The target is a protein from Sphingomonadales bacteria, annotated as containing a Rap1a immunity protein domain; the sequence here may be only one domain of it. The binder is a nanobody, a single antibody domain that reaches its target mainly through three variable loops, CDR1, CDR2 and CDR3. Every structure and every outcome below is computed; nothing has been measured in an assay.

Target sequence: MKLKVLIVLAALMGSSNLPASASDTPRFDGKALLQQCDSAEPLIAMSCWSFITGVLEGSLATSAAREEKPIICLPEVYSQRMIRDSVLAWIRLNEQYQPLSSGPLVTQAMRRQFPCNSD

Starting nanobody sequence: QVQLVESGGGLVQAGGSLRLSCVVSGSIGRIILAGWYRQAPGKQRELVAAILEGGLPEYVDSVKGRFTISKDNAKKTVYLQMNSLKPEDTADYFCNLLLYGDTPEDVWGQGTQVTVSS

Predicted structure:
Amino acid sequence: MKLKVLIVLAALMGSSNLPASASDTPRFDGKALLQQCDSAEPLIAMSCWSFITGVLEGSLATSAAREEKPIICLPEVYSQRMIRDSVLAWIRLNEQYQPLSSGPLVTQAMRRQFPCNSD
Amino acid sequence: QVQLVESGGGLVQAGGSLRLSCVVSGSIGRIILAGWYRQAPGKQRELVAAILEGGLPEYVDSVKGRFTISKDNAKKTVYLQMNSLKPEDTADYFCNLLLYGDTPEDVWGQGTQVTVSS
Repeated sequence: MKLKVLIVLAALMGSSNLPASASDTPRFDGKALLQQCDSAEPLIAMSCWSFITGVLEGSLATSAAREEKPIICLPEVYSQRMIRDSVLAWIRLNEQYQPLSSGPLVTQAMRRQFPCNSD
Repeated sequence: QVQLVESGGGLVQAGGSLRLSCVVSGSIGRIILAGWYRQAPGKQRELVAAILEGGLPEYVDSVKGRFTISKDNAKKTVYLQMNSLKPEDTADYFCNLLLYGDTPEDVWGQGTQVTVSS
């Protein structure tokens, strides 16, 4: 950090300067998501579930608001557990993509696991 | 079947630039995920840069501000512009694509060597 050299008399700032900028903010990537999903702590595990559900609902809501065909097509009969387990299985199998941001990663996993009339 | 042809690797002095290209042939699917990965001797393969359909480019911290990933959907080509190269960027660079359509899995190129001398 270049600024720490100039702030000798601002010693109160010396150890706490500078939180990461927006470009340095840690990404919530697929590895972090899997750690949440594998946690024995109920609130952390619920965060995994809520994140996956949020991505799904956000995608569906966005398509509806834009009057566009959805990019994720759920079967007539499904459960939230089935959706979560399918997404996580795909992410675990595709380790090369785990460093990617979790939102886009979960979206692409859902597109692969629940394709829309592309067969 | 899908084939990836990588080019643009080579030997370059530190501070120099290279542009890698990854040309897709044999596929009618659109690119939904494109990534460049690298593997240095004795190390695990790591993500360098990726771009998802409809998403912003993502970079590993060590290359932010120096590398730029882009794609040309009409030419089915993915690029990695590498500027301000450092000796630690020396590695085999691999293109990886995930295509939407009948393609069963992601596809990898054979790799192109980048060597940065000090």

Numbering runs sequentially along each chain, so the nanobody numbers do not follow an antibody scheme. The site on the target combines helical residues (Trp90, Gln96, Tyr97, Pro104, Leu105, Gln108, Arg111, Arg112) with loop residues (Asp24, Arg27, Pro99, Leu100, Ser101, Asp119). It offers a greasy, partly aromatic surface beside a strongly positive edge. In the starting model, binder Leu33, Leu52 and Leu98 cover the greasy part, binder Glu53 forms a salt bridge with target Arg111, and binder Asn96 hydrogen-bonds to target Tyr97. Each mutant is built on the working design, the best so far, and replaces it only if it is predicted to bind better.

The first mutant carries one CDR1 substitution, Leu33 to Ile, and is predicted to boost binding by a large margin. Leu33 touches target Tyr97 and Leu100; Ile33 keeps only Tyr97. Nearby, however, binder Ala50 now reaches Leu100 and Leu52 reaches Leu105, while binder Lys64 no longer sits near the like-charged Arg27. A plausible reading is that isoleucine, branched closer to the backbone, lets its neighbours settle better. Ile33 joins the working design.

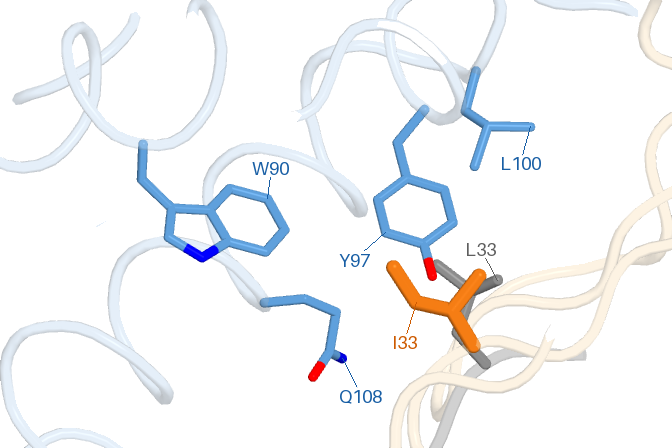
Leu33 to Ile, old side chain gray and new one orange, with target Trp90, Tyr97, Leu100 and Gln108 in blue. Here and below, any dashes link polar atoms that lie close in one sampled model; the text follows the consensus of the predictions, so the two can differ.

Next comes Gly101 to Ala in CDR3, and computed binding stays level. Gly101 only grazes target Arg112, and Ala101 has no lasting contact at all. One added methyl group probably has little to gain or disturb here. The working design keeps Gly101.

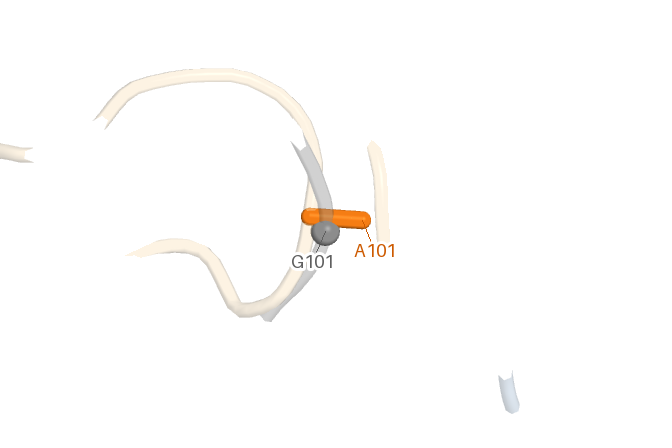
Gly101 to Ala, with no target residue close enough to be drawn.

At CDR3 position 104, the substitution Pro104 to Val is predicted to be tolerated, with no real change in affinity. Pro104 meets target Arg112 through a backbone hydrogen bond, and Val104 makes the same bond. Since the backbone does the work, the side chain presumably matters little in this swap. Pro104 stays.

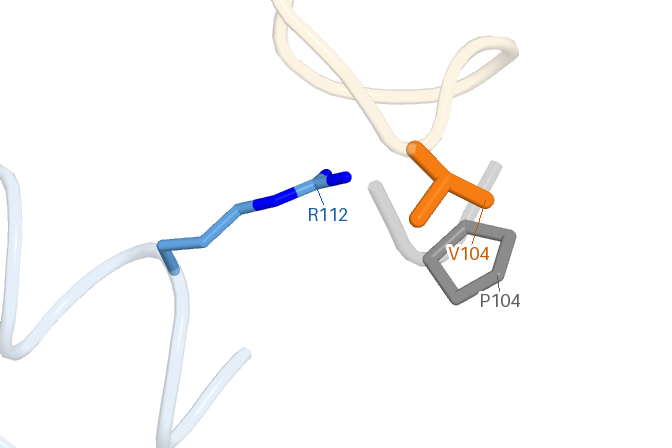
Pro104 to Val beside target Arg112.

The substitution Tyr100 to Phe, also in CDR3, leaves predicted affinity about where it was. Tyr100 lies loosely near target Arg111, Arg112, Pro115 and Cys116; Phe100 keeps only a light touch on Arg111, and binder Lys64 returns to the neighbourhood of Arg27. The lost hydroxyl was probably contributing little. Tyr100 is retained.

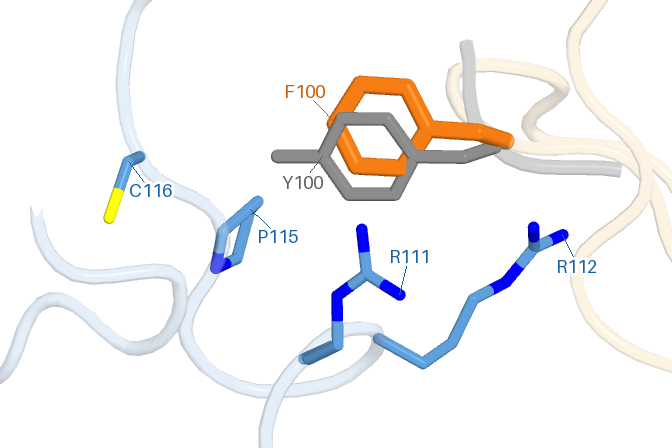
Tyr100 to Phe, with target Arg111, Arg112, Pro115 and Cys116.

A double mutant pairs Leu98 to Phe with Pro104 to Glu, both in CDR3, and computed binding neither rises nor falls appreciably. Phe98 holds Leu98's contacts with target Trp90 and Tyr97 and adds Arg112. Glu104 makes no steady contact, and the backbone bonds to Arg112 from positions 103 and 104 disappear, but binder Glu105 now forms a salt bridge with Arg112. These gains and losses may simply offset each other. Neither substitution is carried forward.

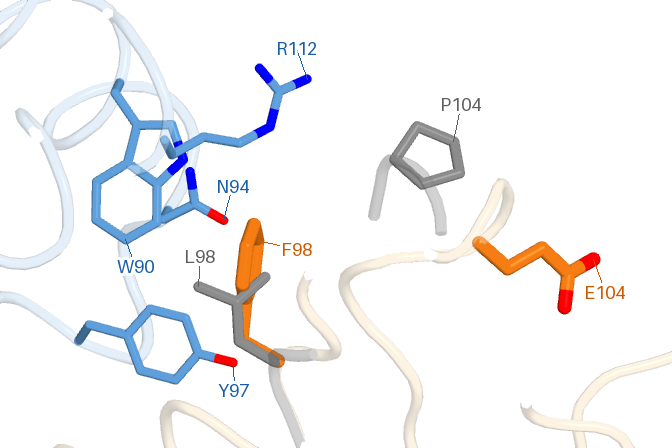
Leu98 to Phe and Pro104 to Glu, with target Trp90, Asn94, Tyr97 and Arg112.

Pro104 to Glu returns, this time with Leu52 to Phe in CDR2, and the pair is predicted to bind more tightly, a plain gain. Leu52 rests against target Leu100, Pro104 and Leu105; Phe52 keeps all three and adds Gln108. Glu104 merely brushes Arg112, having given up the backbone bond. The larger aromatic surface of Phe52 is a likely contributor, though the pair is not separated. Both substitutions enter the working design.

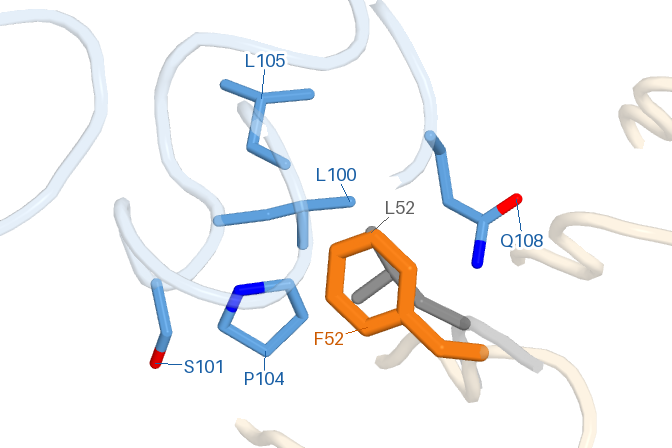
Leu52 to Phe, with target Leu100, Ser101, Pro104, Leu105 and Gln108.

With Ile33 to Phe in CDR1 and Tyr59 to His in CDR2, predicted affinity decreases sharply. In the working design, Ile33 lies against target Tyr97, and the backbone of Tyr59 hydrogen-bonds to Arg27. The mutant's modelled placement is too uncertain for its new contacts to be read. Phenylalanine may be too bulky for position 33, but the histidine could equally be at fault. The working design is unchanged.

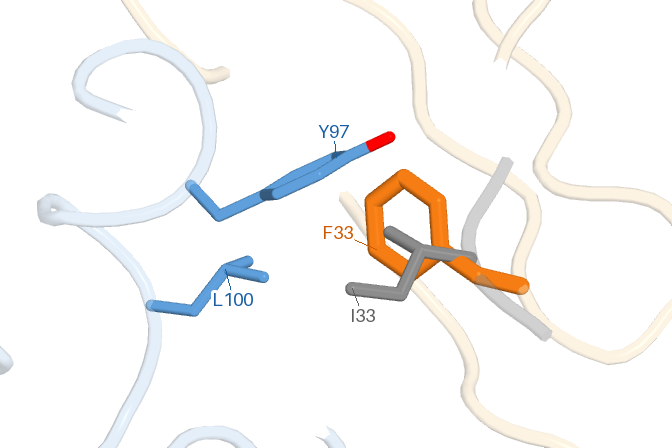
Ile33 to Phe, with target Tyr97 and Leu100.

Removing a charge from CDR1, Arg30 to Ala, is predicted to make no real difference. Arg30 sits near target Arg111, positive facing positive; Ala30 touches nothing steadily, while binder Tyr100 moves onto Arg111. The like-charge pair therefore seems to cost little. Arg30 remains.

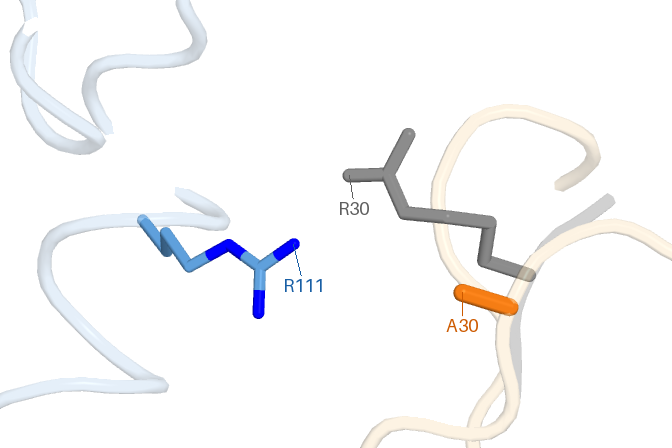
Arg30 to Ala near target Arg111.

Two side chains shrink together in the next mutant, Ile33 to Val and Leu98 to Ser, and the result is predicted to be severely damaging. Val33 still meets target Tyr97. Ser98 also keeps Tyr97 and gains a hydrogen bond to Arg112, but loses Trp90, and binder Asn96 no longer lies against Tyr97. Lost greasy surface is a reasonable suspect, though the blame cannot be divided. Ile33 and Leu98 stay.

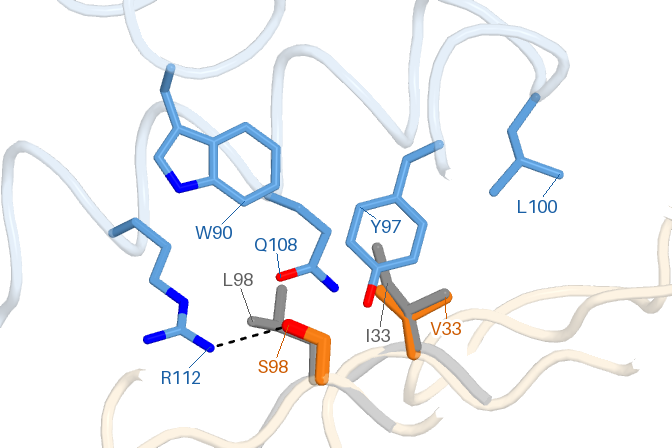
Leu98 to Ser and Ile33 to Val, with target Trp90, Tyr97, Leu100, Gln108 and Arg112.

Glu53 to Gln in CDR2 and Asn96 to His in CDR3 are tried together, and computed binding goes down a long way. Gln53 replaces the salt bridge to target Arg111 with an uncharged hydrogen bond, while His96 still bonds to and touches Tyr97. Around them, Phe52 loses Gln108 and Leu98 loses Trp90. The missing negative charge may matter, but the two substitutions are not told apart. Neither is kept.

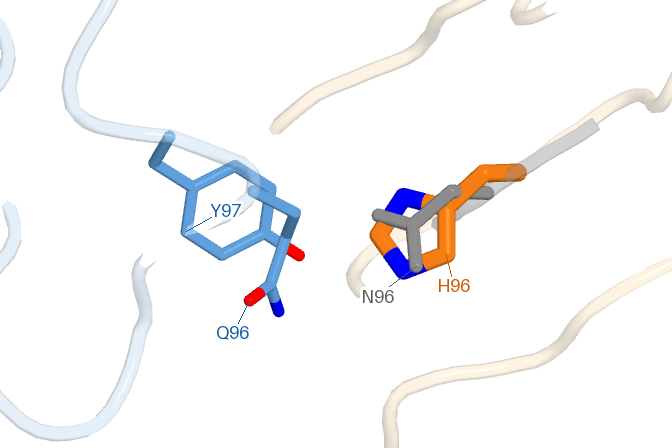
Asn96 to His, with target Gln96 and Tyr97.

Asn96 to Asp, now alone, is predicted to diminish binding, plainly but less drastically. Asp96 keeps the hydrogen bond to target Tyr97 but loses the broader contact with that ring, even as binder Ile33 reaches Gln108 and Tyr100 reaches Pro115. The two side chains are nearly the same size, so the added negative charge is the likeliest problem. Asn96 holds its place.

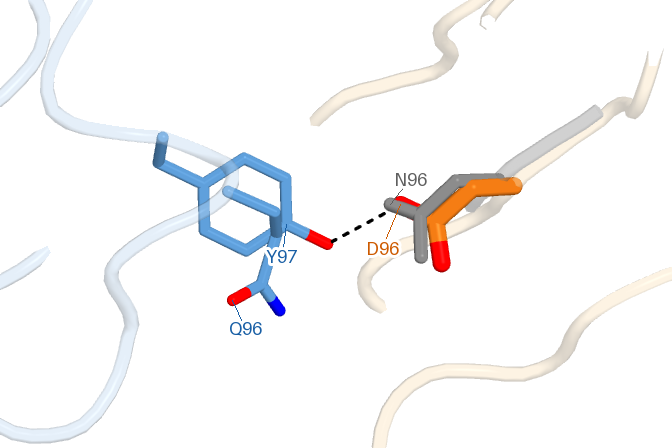
Asn96 to Asp, with target Gln96 and Tyr97.

Leu99 to Val and Tyr100 to Pro, neighbours in CDR3, are together predicted to be tolerated. The backbone bond from position 99 to target Arg112 vanishes, and Pro100 drops Tyr100's light touches on Arg111 and Cys116. Binder Leu98 gains Gln108 just as Phe52 loses it. In this setting, the contacts given up were apparently worth little. The working design stands.

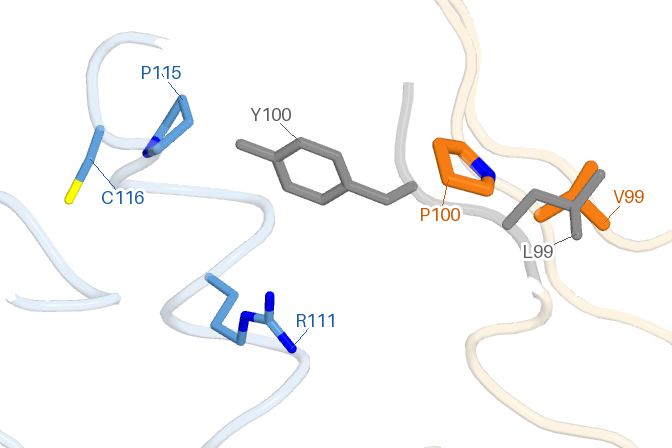
Tyr100 to Pro and Leu99 to Val, with target Arg111, Pro115 and Cys116.

The pair Leu98 to Ile and Gly101 to Tyr, again in CDR3, is predicted to bind far more weakly. Leu98 had covered target Trp90 and Tyr97, and Gly101 had only grazed Arg112; the mutant's pose is too doubtful to show what replaces them. Tyrosine is much larger than glycine and may crowd the loop, yet the isoleucine is not cleared either. Both original residues remain.

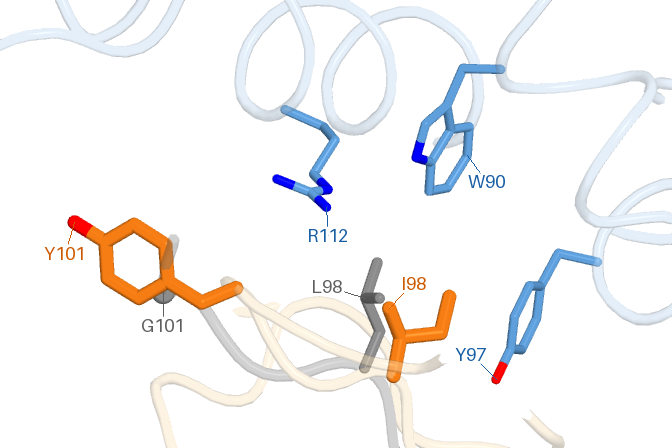
Leu98 to Ile and Gly101 to Tyr, with target Trp90, Tyr97 and Arg112.

Another CDR3 pair, Leu98 to Asn and Tyr100 to Leu, is predicted to be advantageous, a plain improvement. Asn98 gives up target Trp90 but stays against Tyr97 and adds a hydrogen bond to it. Leu100 settles on Arg111, Arg112 and Asp119, where Tyr100 had only light contacts. Binder Ile32 now reaches Arg112, Ile33 reaches Gln108, and Glu105 bonds to Trp90. The fuller contact at position 100 probably helps, but the credit is shared. Both substitutions join the working design.

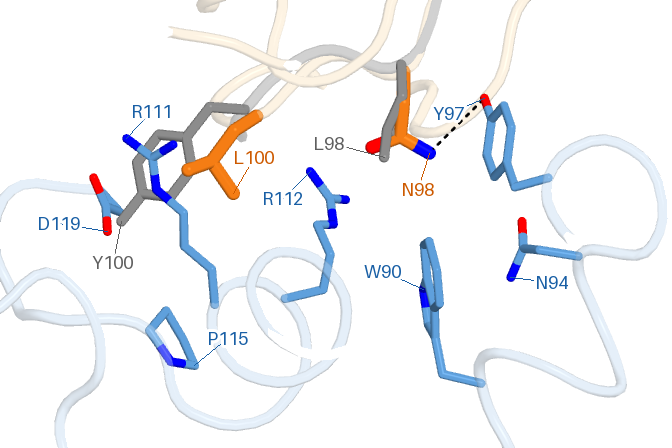
Leu98 to Asn and Tyr100 to Leu, with target Trp90, Asn94, Tyr97, Arg111, Arg112, Pro115 and Asp119.

In CDR2, Phe52 to Lys and Glu53 to Leu are introduced together, and predicted affinity falls heavily. Phe52 had covered target Leu100, Pro104, Leu105 and Gln108, and Glu53 had paired with Arg111. No trustworthy pose emerges for the mutant. The likely trouble is mismatched chemistry: a charge put where grease sat, and grease where a useful charge sat. Phe52 and Glu53 are kept.

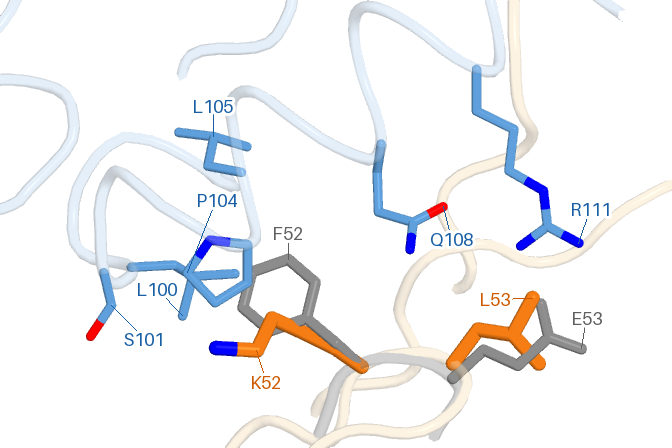
Phe52 to Lys and Glu53 to Leu, laid onto the earlier design's pose, with target Leu100, Ser101, Pro104, Leu105, Gln108 and Arg111.

Arg30 to Tyr in CDR1 joins Leu100 to Phe in CDR3, and this mutant is predicted to bind more weakly. Tyr30 actually gains contact and a hydrogen bond with target Arg111. Phe100, however, keeps only Arg112 of Leu100's three partners, and the contacts of Ile32 with Arg112, Ile33 with Gln108 and Glu105 with Trp90 all go. The broad ring may fit position 100 less well than leucine, although Tyr30 is not ruled out as a cause. Leu100 and Arg30 remain.

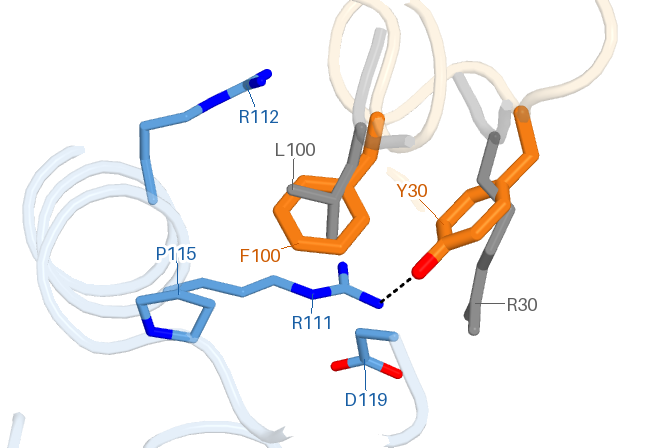
Leu100 to Phe and Arg30 to Tyr, with target Arg111, Arg112, Pro115 and Asp119.

For Tyr59 to Trp in CDR2 with Leu99 to Arg in CDR3, computed binding goes down. Both positions nevertheless keep their backbone hydrogen bonds, 59 to target Arg27 and 99 to Arg112, so the contacts do not explain the loss. Arginine does bring another positive charge towards Arg112, a possible penalty. The working design is untouched.

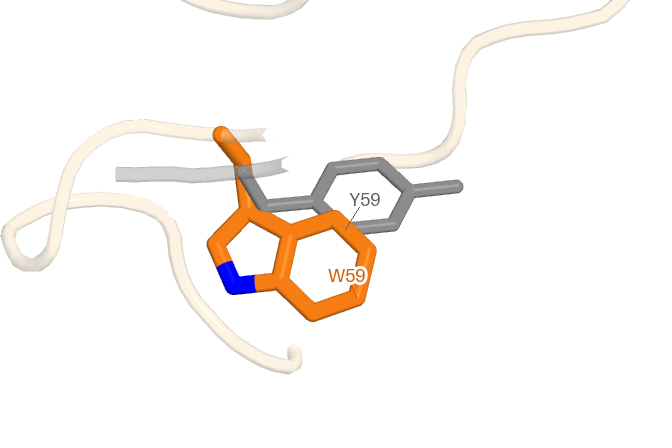
Tyr59 to Trp, with no target residue close enough to be drawn.

Leu99 to Val is combined with Leu100 to Tyr, and the pair is predicted to diminish binding strongly. Val99 only skims target Arg112. Tyr100 touches Arg112 and Pro115 but leaves Arg111 and Asp119, and Asn98 loses its hydrogen bond to Tyr97. Tyrosine probably suits this reshaped loop less well than leucine, though Val99 may share the blame. Neither substitution is adopted.

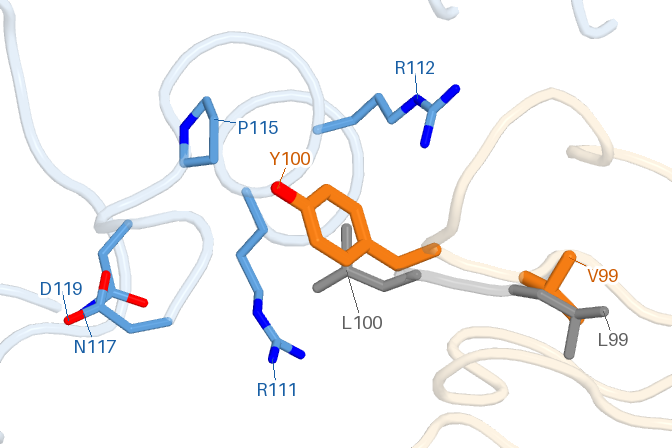
Leu100 to Tyr and Leu99 to Val, with target Arg111, Arg112, Pro115, Asn117 and Asp119.

The best design overall is therefore the working design with Ile33, Phe52, Asn98, Leu100 and Glu104. It is predicted to bind far more tightly than the starting nanobody, and its modelled interface is confident.

Best design sequence: QVQLVESGGGLVQAGGSLRLSCVVSGSIGRIIIAGWYRQAPGKQRELVAAIFEGGLPEYVDSVKGRFTISKDNAKKTVYLQMNSLKPEDTADYFCNLNLLGDTEEDVWGQGTQVTVSS

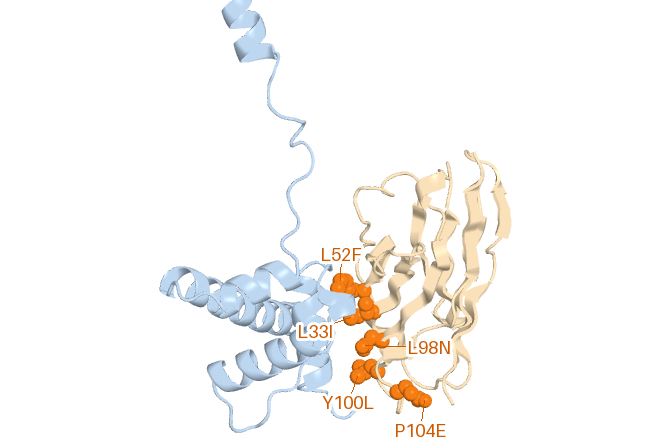
The whole complex, target pale blue and binder pale orange, with side chains that differ from the start as orange spheres.

The predictions favor a binder that matches both halves of this site. On the greasy half, position 33 wants a compact hydrophobic side chain: isoleucine clearly beats leucine, while phenylalanine and valine appear only in failing pairs. Position 52 favors a large hydrophobic one, with phenylalanine over target Leu100, Pro104, Leu105 and Gln108; lysine there belongs to a failed pair. At position 96, the neutral amide of asparagine suits target Tyr97, and aspartate alone is worse.

Towards the positive edge, a negative charge at position 53 looks valuable opposite Arg111, though both losses of it came with a second substitution. Glu105 meets Arg112 in the best model, and Glu58 pairs with Arg27 and bonds to Ser101; neither was varied. Positions 98 and 100 are best treated together: asparagine with leucine is favored, and aromatic rings at 100 fare worse once Asn98 is present, always alongside another change. Positions 30 and 104 look more forgiving, since alanine at 30 and valine at 104 change little.

What to avoid, on these predictions, is a charge in the greasy patch, the loss of acidic partners for the arginines, and probably bulk at positions 33 and 101, where the evidence comes only from pairs.